# Side-chain substitutions in a minibinder against an Actinomycetota nitroreductase

The surface covered on this Actinomycetota nitroreductase ran from a helix near the N-terminus, across strands and glycine-rich loops, to a helix near the C-terminus. It mixed aromatic and aliphatic side chains with charged groups and exposed backbone. The 67-residue minibinder initially met it with its first, third and fourth helices.

Target sequence: MANSAPSGANSWNAGVIREFRANGGRVGGALADATIILLHQIGARSGIERITPVGCFPQGDGRFAIIASNGGSPRHPDWYYNLKAHPRITIELGTETFTVVAEEVDDDARAELLSKAIAERPEIAGFQARVTRKIPILMLTRQD

Starting binder sequence: SEKEAFFALTMKLMDQGLSEDEVEREIEAFARRYGVTADEVKLALIRFHAIYGARENPALRRVLDRL

Predicted structure:
Amino acid sequence: MANSAPSGANSWNAGVIREFRANGGRVGGALADATIILLHQIGARSGIERITPVGCFPQGDGRFAIIASNGGSPRHPDWYYNLKAHPRITIELGTETFTVVAEEVDDDARAELLSKAIAERPEIAGFQARVTRKIPILMLTRQD
Amino acid sequence: SEKEAFFALTMKLMDQGLSEDEVEREIEAFARRYGVTADEVKLALIRFHAIYGARENPALRRVLDRL
């Protein structure tokens, strides 16, 4: 029986998650050299766990920046609000699974991290150029 | 480079004024130029938008959903 494909970004997430887990945390194509994590977030309203792939920027010392660009959408992604409500979450990175705490960075740190991220991934400048909102950045800090 | 061309394609396909036929033509042109299949390009676009979030473009969404 052929499976009906759900529409939208959530059905795409399932395929990317499967690829991530089957390939030691890597996804193919133009993003093969990106660092990808799976966020195990708790819905701010629903309380239901959601797993979302996200690009991240390792900063050393167990710190990972994630950028709430949402592809240039005028709204922040759902995971931004979920992490603000429930900041202690689990992530998958490579083949590891561990706890992090999410904290939104201040404006000075945001500007610095965004500049570094754009130097590494120029496509992010295109997302910022398409919105009037400041794109938030959260720092994920590994917990032992 | 192919990677730079792919990111330019992603930005072009975010244009909300593109029809499904225009989206398909852009994907097919990229595929021919770089010696890959249209389905490979569509899969790469799906990965990109899942990871970075999708800007609303209904035509692109409908094309990719058919993969």

All structures were modelled, and every verdict on binding came from a computed assessment of the interface rather than a measurement. Each mutant was made from, and compared with, the parent sequence, meaning the best design at that point.

## 1. L64M

L64, in the binder's fourth helix, lay against target W12. Binding-wise, the L64M mutant was predicted to be essentially unchanged. Methionine rested on the same tryptophan, suggesting that either hydrophobic side chain could supply this contact. The parent sequence kept its leucine.

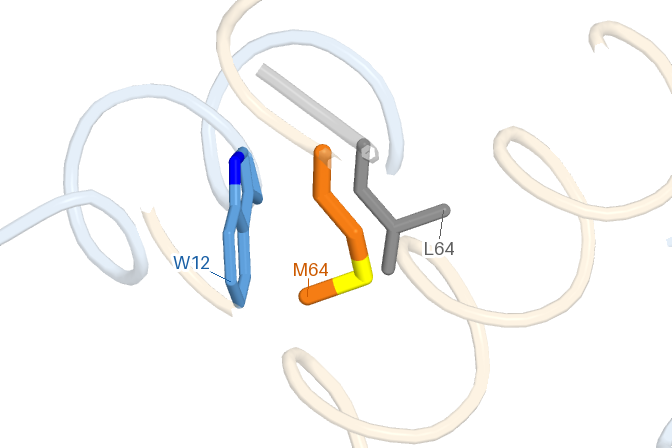
L64M beside target W12, with the old side chain in gray, the new one in orange and the target in blue. Only one of the repeated predictions is pictured each time, with dashes for its possible hydrogen bonds; the description keeps to bonds found in a majority of the models.

## 2. A50Q

A50, in the binder's third helix, set its methyl group against target W12 and V16. The A50Q substitution led to a large loss of predicted affinity and was dropped. No reliable bound arrangement emerged, so there were no new contacts to inspect. A long side chain ending in a polar amide may have been hard to accommodate between these hydrophobic residues.

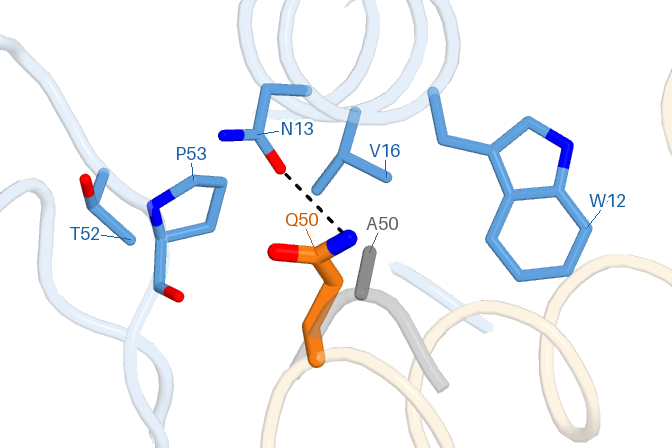
A50Q with target W12, N13, V16, T52 and P53.

## 3. A50V

The same alanine, touching target W12 and V16, was next replaced by valine. Once A50V was made, the modelled interaction with the target was strengthened, and this mutant became the parent sequence.

V50 kept the alanine's partners and also reached target N13 and P53. Elsewhere, binder D15 formed a salt bridge with target R130, and binder R47 met target V27. Valine probably filled space that alanine left empty, without glutamine's length or polarity.

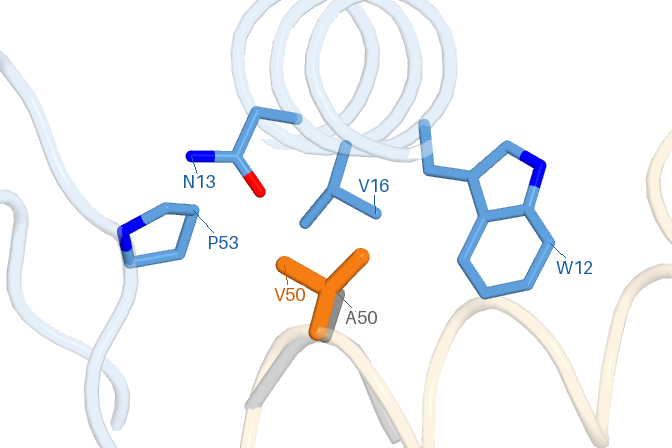
A50V with target W12, N13, V16 and P53.

## 4. I51N

Binder I51, next along the third helix, nestled against target L31, I36 and P53. In predicted binding, the I51N mutant was severely impaired, and isoleucine stayed. The mutant could not be placed on the target with confidence. Asparagine likely gave up hydrophobic packing while bringing an amide among side chains that could not hydrogen-bond to it.

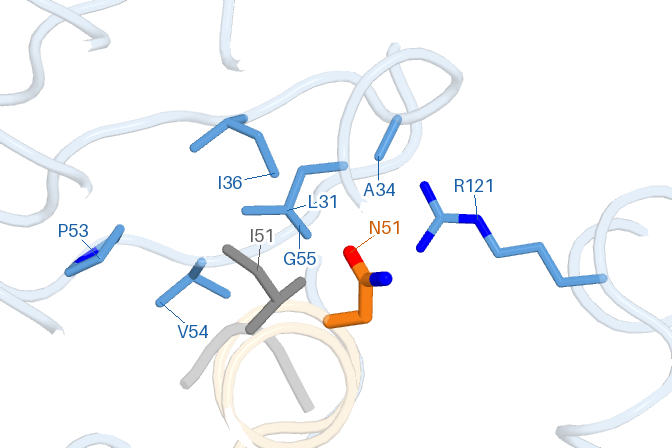
I51N among target residues including L31, I36 and P53.

## 5. I46W

I46, also in the binder's third helix, leaned on target W12. With I46W came a steep fall in predicted affinity, so the parent sequence stood. The modelled complex was too uncertain to interpret, though the bulky indole may have been difficult to fit beside the target's own tryptophan.

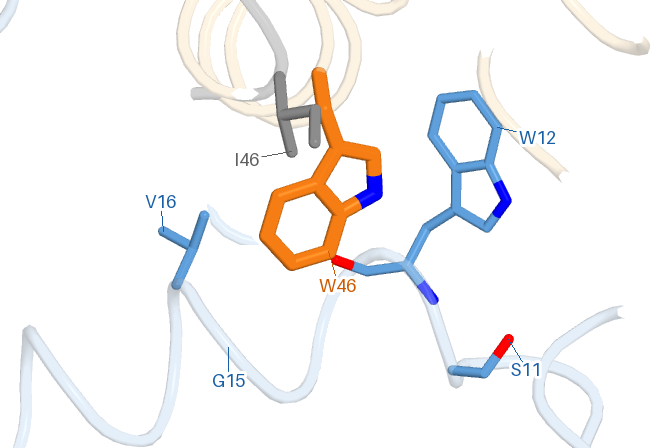
I46W with target S11, W12, G15 and V16.

## 6. D65F

D65, in the binder's fourth helix, was hydrogen-bonded to target W12. Once D65F was made, the computed interaction was badly undermined, and aspartate was retained. No dependable binding geometry was obtained. A carboxylate can accept a hydrogen bond from an indole NH whereas a phenyl ring offers no comparable acceptor, which may explain the loss, although added bulk could also have contributed.

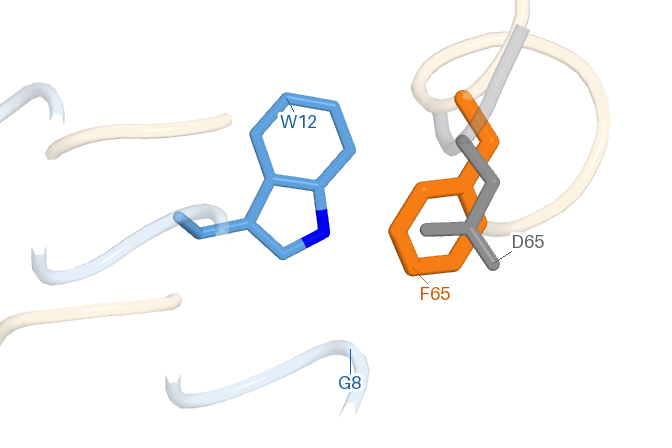
D65F with target G8 and W12.

## 7. M11F

M11, in the binder's first helix, touched F127 in the target's helix near the C-terminus. Binding-wise, the M11F mutant was predicted to be improved, and it became the parent sequence, now A50V+M11F.

F11 contacted target E123, G126, F127 and R130. Its flat ring plausibly covered more of that helix, where glycine leaves room for a close approach. Binder R47 also gained a hydrogen bond to the backbone of target G28, and binder I51 touched target V16. The gain came despite binder K3 approaching the similarly charged target R121.

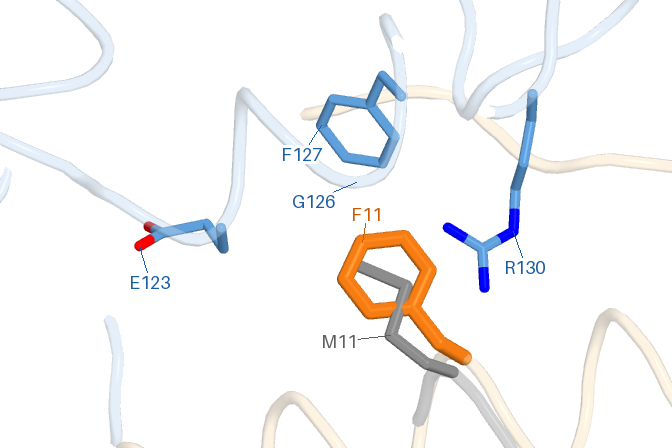
M11F with target E123, G126, F127 and R130.

## 8. A44D

A44, in the binder's third helix, had no consistent contact with the target. The A44D substitution yielded a gain in predicted affinity and was carried forward, making the parent sequence A50V+M11F+A44D.

D44 lay against target G29 and A30 and hydrogen-bonded to the A30 backbone. Loops often expose backbone NH groups, which suit a short carboxylate side chain. The substitution appeared to turn an unused position into a polar anchor.

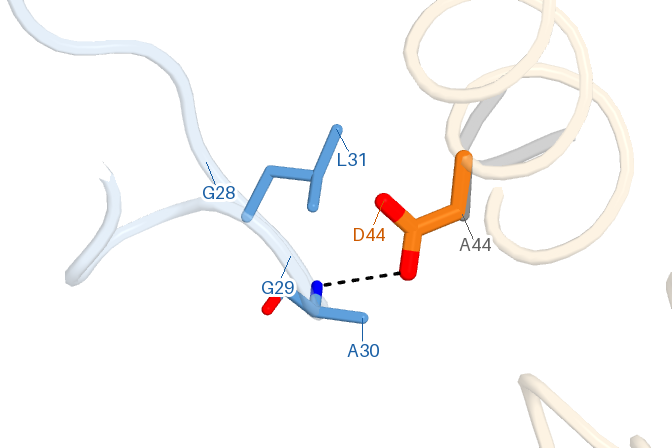
A44D beside target G28, G29, A30 and L31.

## 9. I46W

Tryptophan was tried again at binder I46, which still touched target W12 in the updated parent sequence. With I46W in place, the predicted interaction was weakened, and it was not kept.

This time the contacts could be read. W46 met target A5, W12, G15 and V16 and hydrogen-bonded to the W12 backbone. Binder I51 gained target V54, while binder K3 lost its packing against target A30. The broader contacts did not explain the decline, but both backgrounds favored isoleucine over the larger ring.

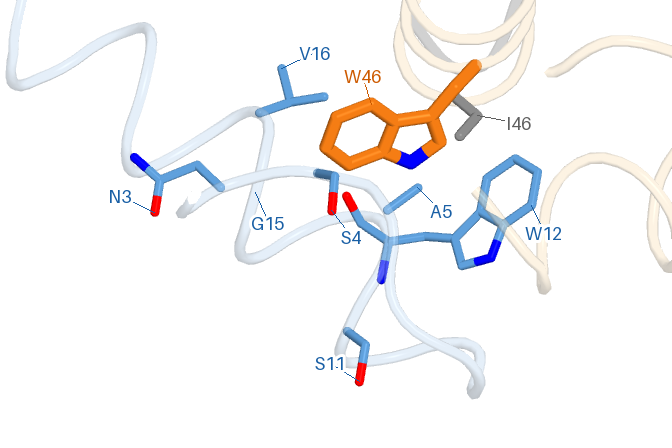
I46W among target residues including A5, W12, G15 and V16.

## 10. R47T

From the binder's third helix, R47 formed a salt bridge with target E19, lay along V27 and G28, and hydrogen-bonded to the G28 backbone. Predicted binding of the R47T mutant was impaired, so arginine remained.

T47 touched target V27 and L31 but made neither polar interaction. Contacts from binder I51 to target V16 and from binder R61 to target W12 also disappeared. Short and uncharged, threonine presumably could not link the target's helix and loop as arginine had.

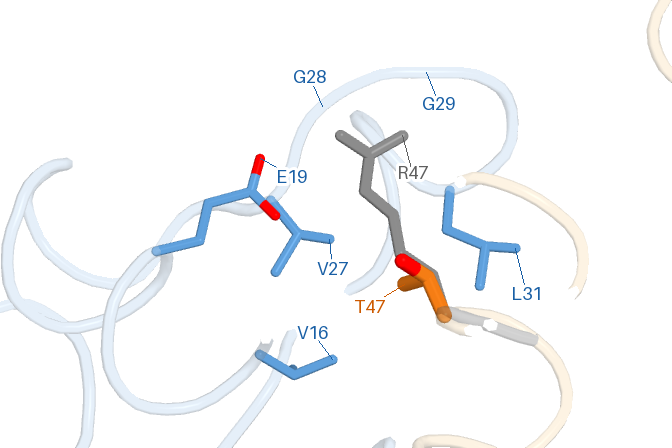
R47T with target residues including E19, V27, G28 and L31.

## 11. R55P

R55, in the loop after the binder's third helix, touched target G72 and S73 and sat near the positive charge of target R130. The R55P substitution gave roughly equal predicted affinity and was not adopted.

P55 contacted target W12 instead, and binder E56 hydrogen-bonded to target S73. Binder D44, H49 and I51 lost packing against target A30, W12 and V16, respectively. Any relief of charge repulsion may have been small or offset by those losses.

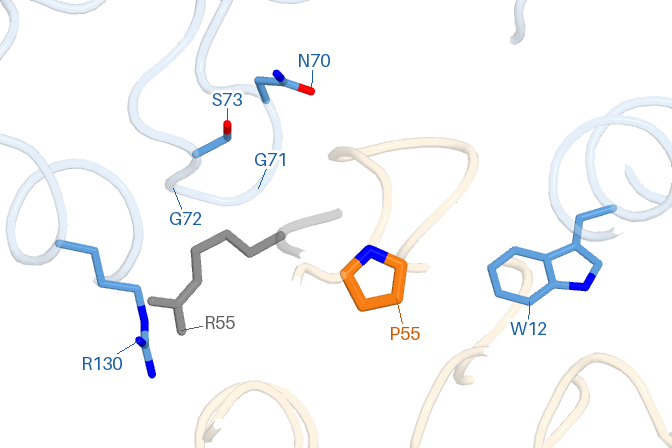
R55P with target residues including W12, G72, S73 and R130.

## 12. Y52I

Y52, in the binder's third helix, rested against target L31, E123 and F127, hydrogen-bonded to R121 and E123, and paired its backbone with that of G71. Once Y52I was made, the modelled interaction was preserved at about the level of the parent sequence, which kept tyrosine.

I52 retained only the G71 backbone bond and the F127 contact. Binder I51 gained target V27 and V54 while losing I36. The tyrosine's additional hydrogen bonds may have contributed little on balance, since such bonds must compete with water.

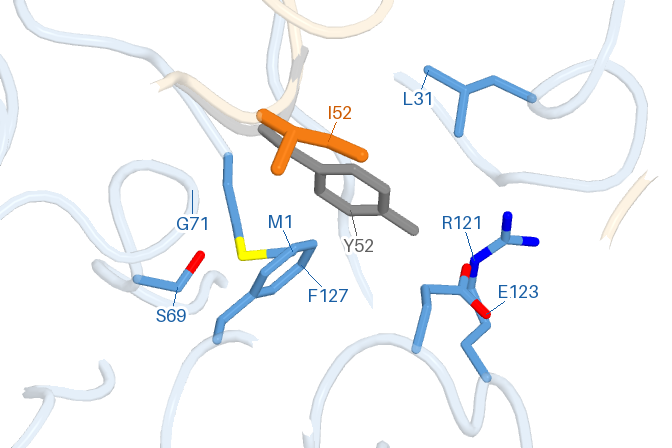
Y52I with target residues including L31, G71, R121, E123 and F127.

## 13. F7I

F7, in the binder's first helix, spanned target A30, L31 and E123. Binding-wise, the F7I mutant was computed to be about unchanged, and phenylalanine stayed. I7 touched only E123, and binder D44 no longer packed against target A30. The ring's wider reach seemed dispensable, at least with another hydrophobic residue in its place.

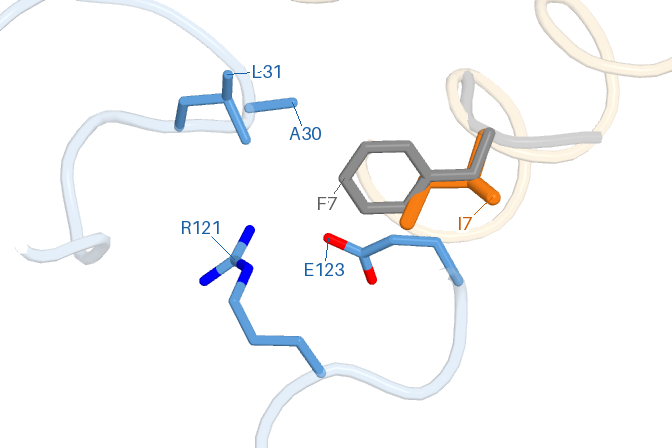
F7I with target A30, L31, R121 and E123.

## 14. I51Y

In this parent sequence, binder I51 sat among target V16, L31 and I36. The I51Y substitution produced a loss of predicted affinity and was set aside.

Y51 touched target L31, A34, I36 and G55 and formed a backbone hydrogen bond with G55. Binder Y52 gained backbone-mediated bonds to target S69 and N70 and contact with I124, but left L31, while binder V50 lost target N13. Together with I51N, this suggested that the hydrophobic patch suited a branched aliphatic residue, whose fit the added hydrogen bonds could not replace.

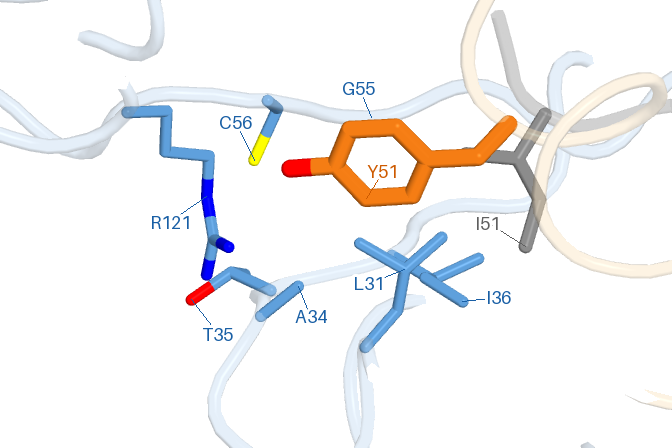
I51Y with target residues including L31, A34, I36 and G55.

## 15. V50Y

Binder V50 occupied the site formed by target W12, N13, V16 and P53. After the V50Y substitution, the predicted interaction was greatly undermined, and valine was kept.

Y50 touched the same residues and added a hydrogen bond to the N13 backbone. New backbone-mediated bonds linked binder I51 to target G55 and binder Y52 to target S69 and N70. However, binder K3 and F7 came away from target A30, and binder I51 from target V16. The large ring may have shifted the binder's seating, consistent with a site that accommodated alanine and valine better than glutamine or tyrosine.

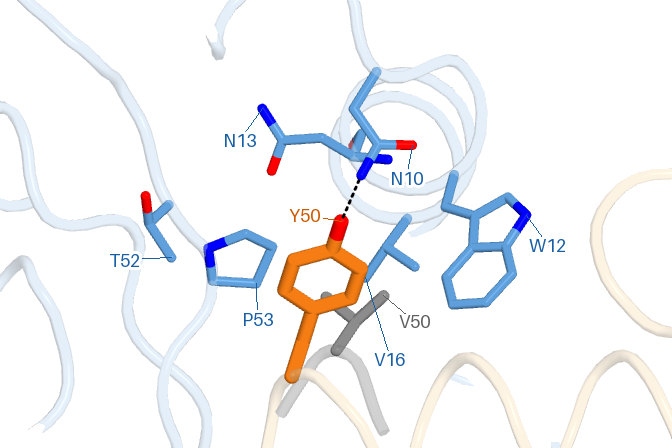
V50Y with target residues including W12, N13, V16 and P53.

## 16. D44Y

Binder D44 lay on target G29 and A30, hydrogen-bonded to the latter's backbone. In modelled binding, the D44Y mutant was heavily impaired, so aspartate stayed.

Y44 kept only the G29 contact, and binder K3 and H49 lost packing against target A30 and W12, respectively. Alanine had also lacked the hydrogen bond, so tyrosine's bulk probably added a penalty of its own beside this loop.

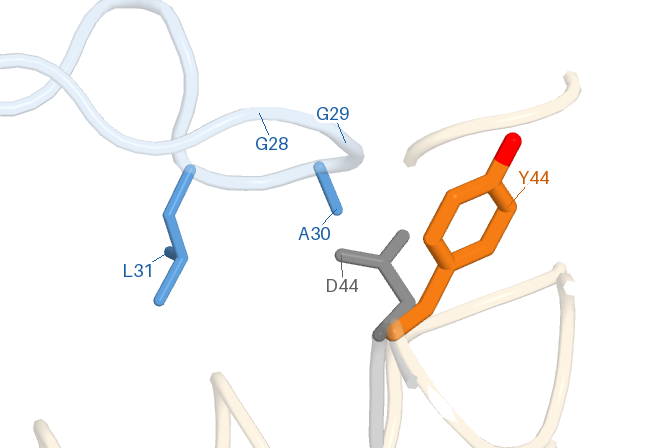
D44Y beside target G28, G29, A30 and L31.

## 17. R55L

Binder R55, on target G72 and S73 and close to R130, was replaced by leucine. R55L resulted in approximate parity in predicted affinity, leaving the parent sequence as it was. Like proline, leucine contacted target W12 instead. Neither way of removing the positive charge helped, suggesting that repulsion from R130 was not a major limitation.

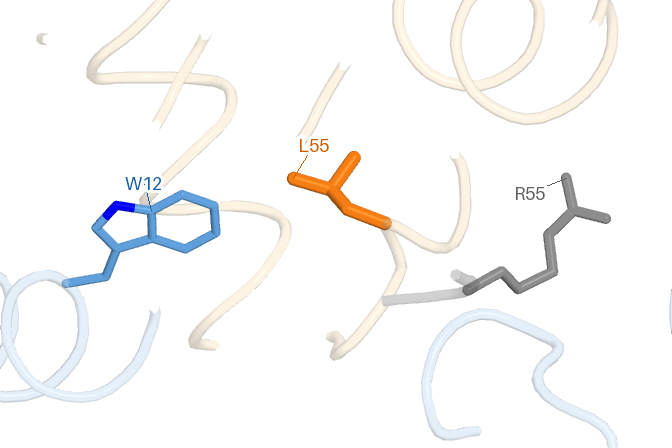
R55L beside target W12, with the old binder laid onto the new pose.

## The resulting design

The best design was M11F+A44D+A50V, which was predicted to bind far better than the starting sequence and had a confidently modelled interface.

Final binder sequence: SEKEAFFALTFKLMDQGLSEDEVEREIEAFARRYGVTADEVKLDLIRFHVIYGARENPALRRVLDRL

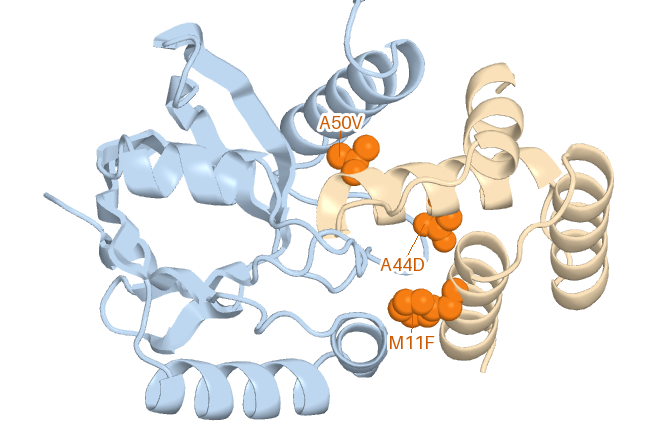
The whole final complex, with the target in pale blue, the binder in pale orange and the side chains that differ from the start as orange spheres.

## What this target wants from a binder

The predictions favored compact hydrophobic residues along the binder's third helix: I46 against target W12, V50 between target W12, N13, V16 and P53, and I51 on target V16, L31 and I36. On the first helix, they preferred an aromatic ring at binder position 11, facing target G126, F127 and R130.

Around that core, they favored polar side chains with specific partners. Binder D44 engaged the backbone of target A30, binder R47 reached target E19 and the G28 backbone, and binder D65 bonded to target W12. Binder positions 7, 52, 55 and 64 tolerated the replacements tried, without benefiting from them.

The models argued against polar amides at binder positions 50 and 51, large aromatics at 44, 46, 50, 51 and 65, and a short neutral residue at 47. Extra contacts did not by themselves improve predicted binding, which favored side chains matched in size and polarity to the patch they faced.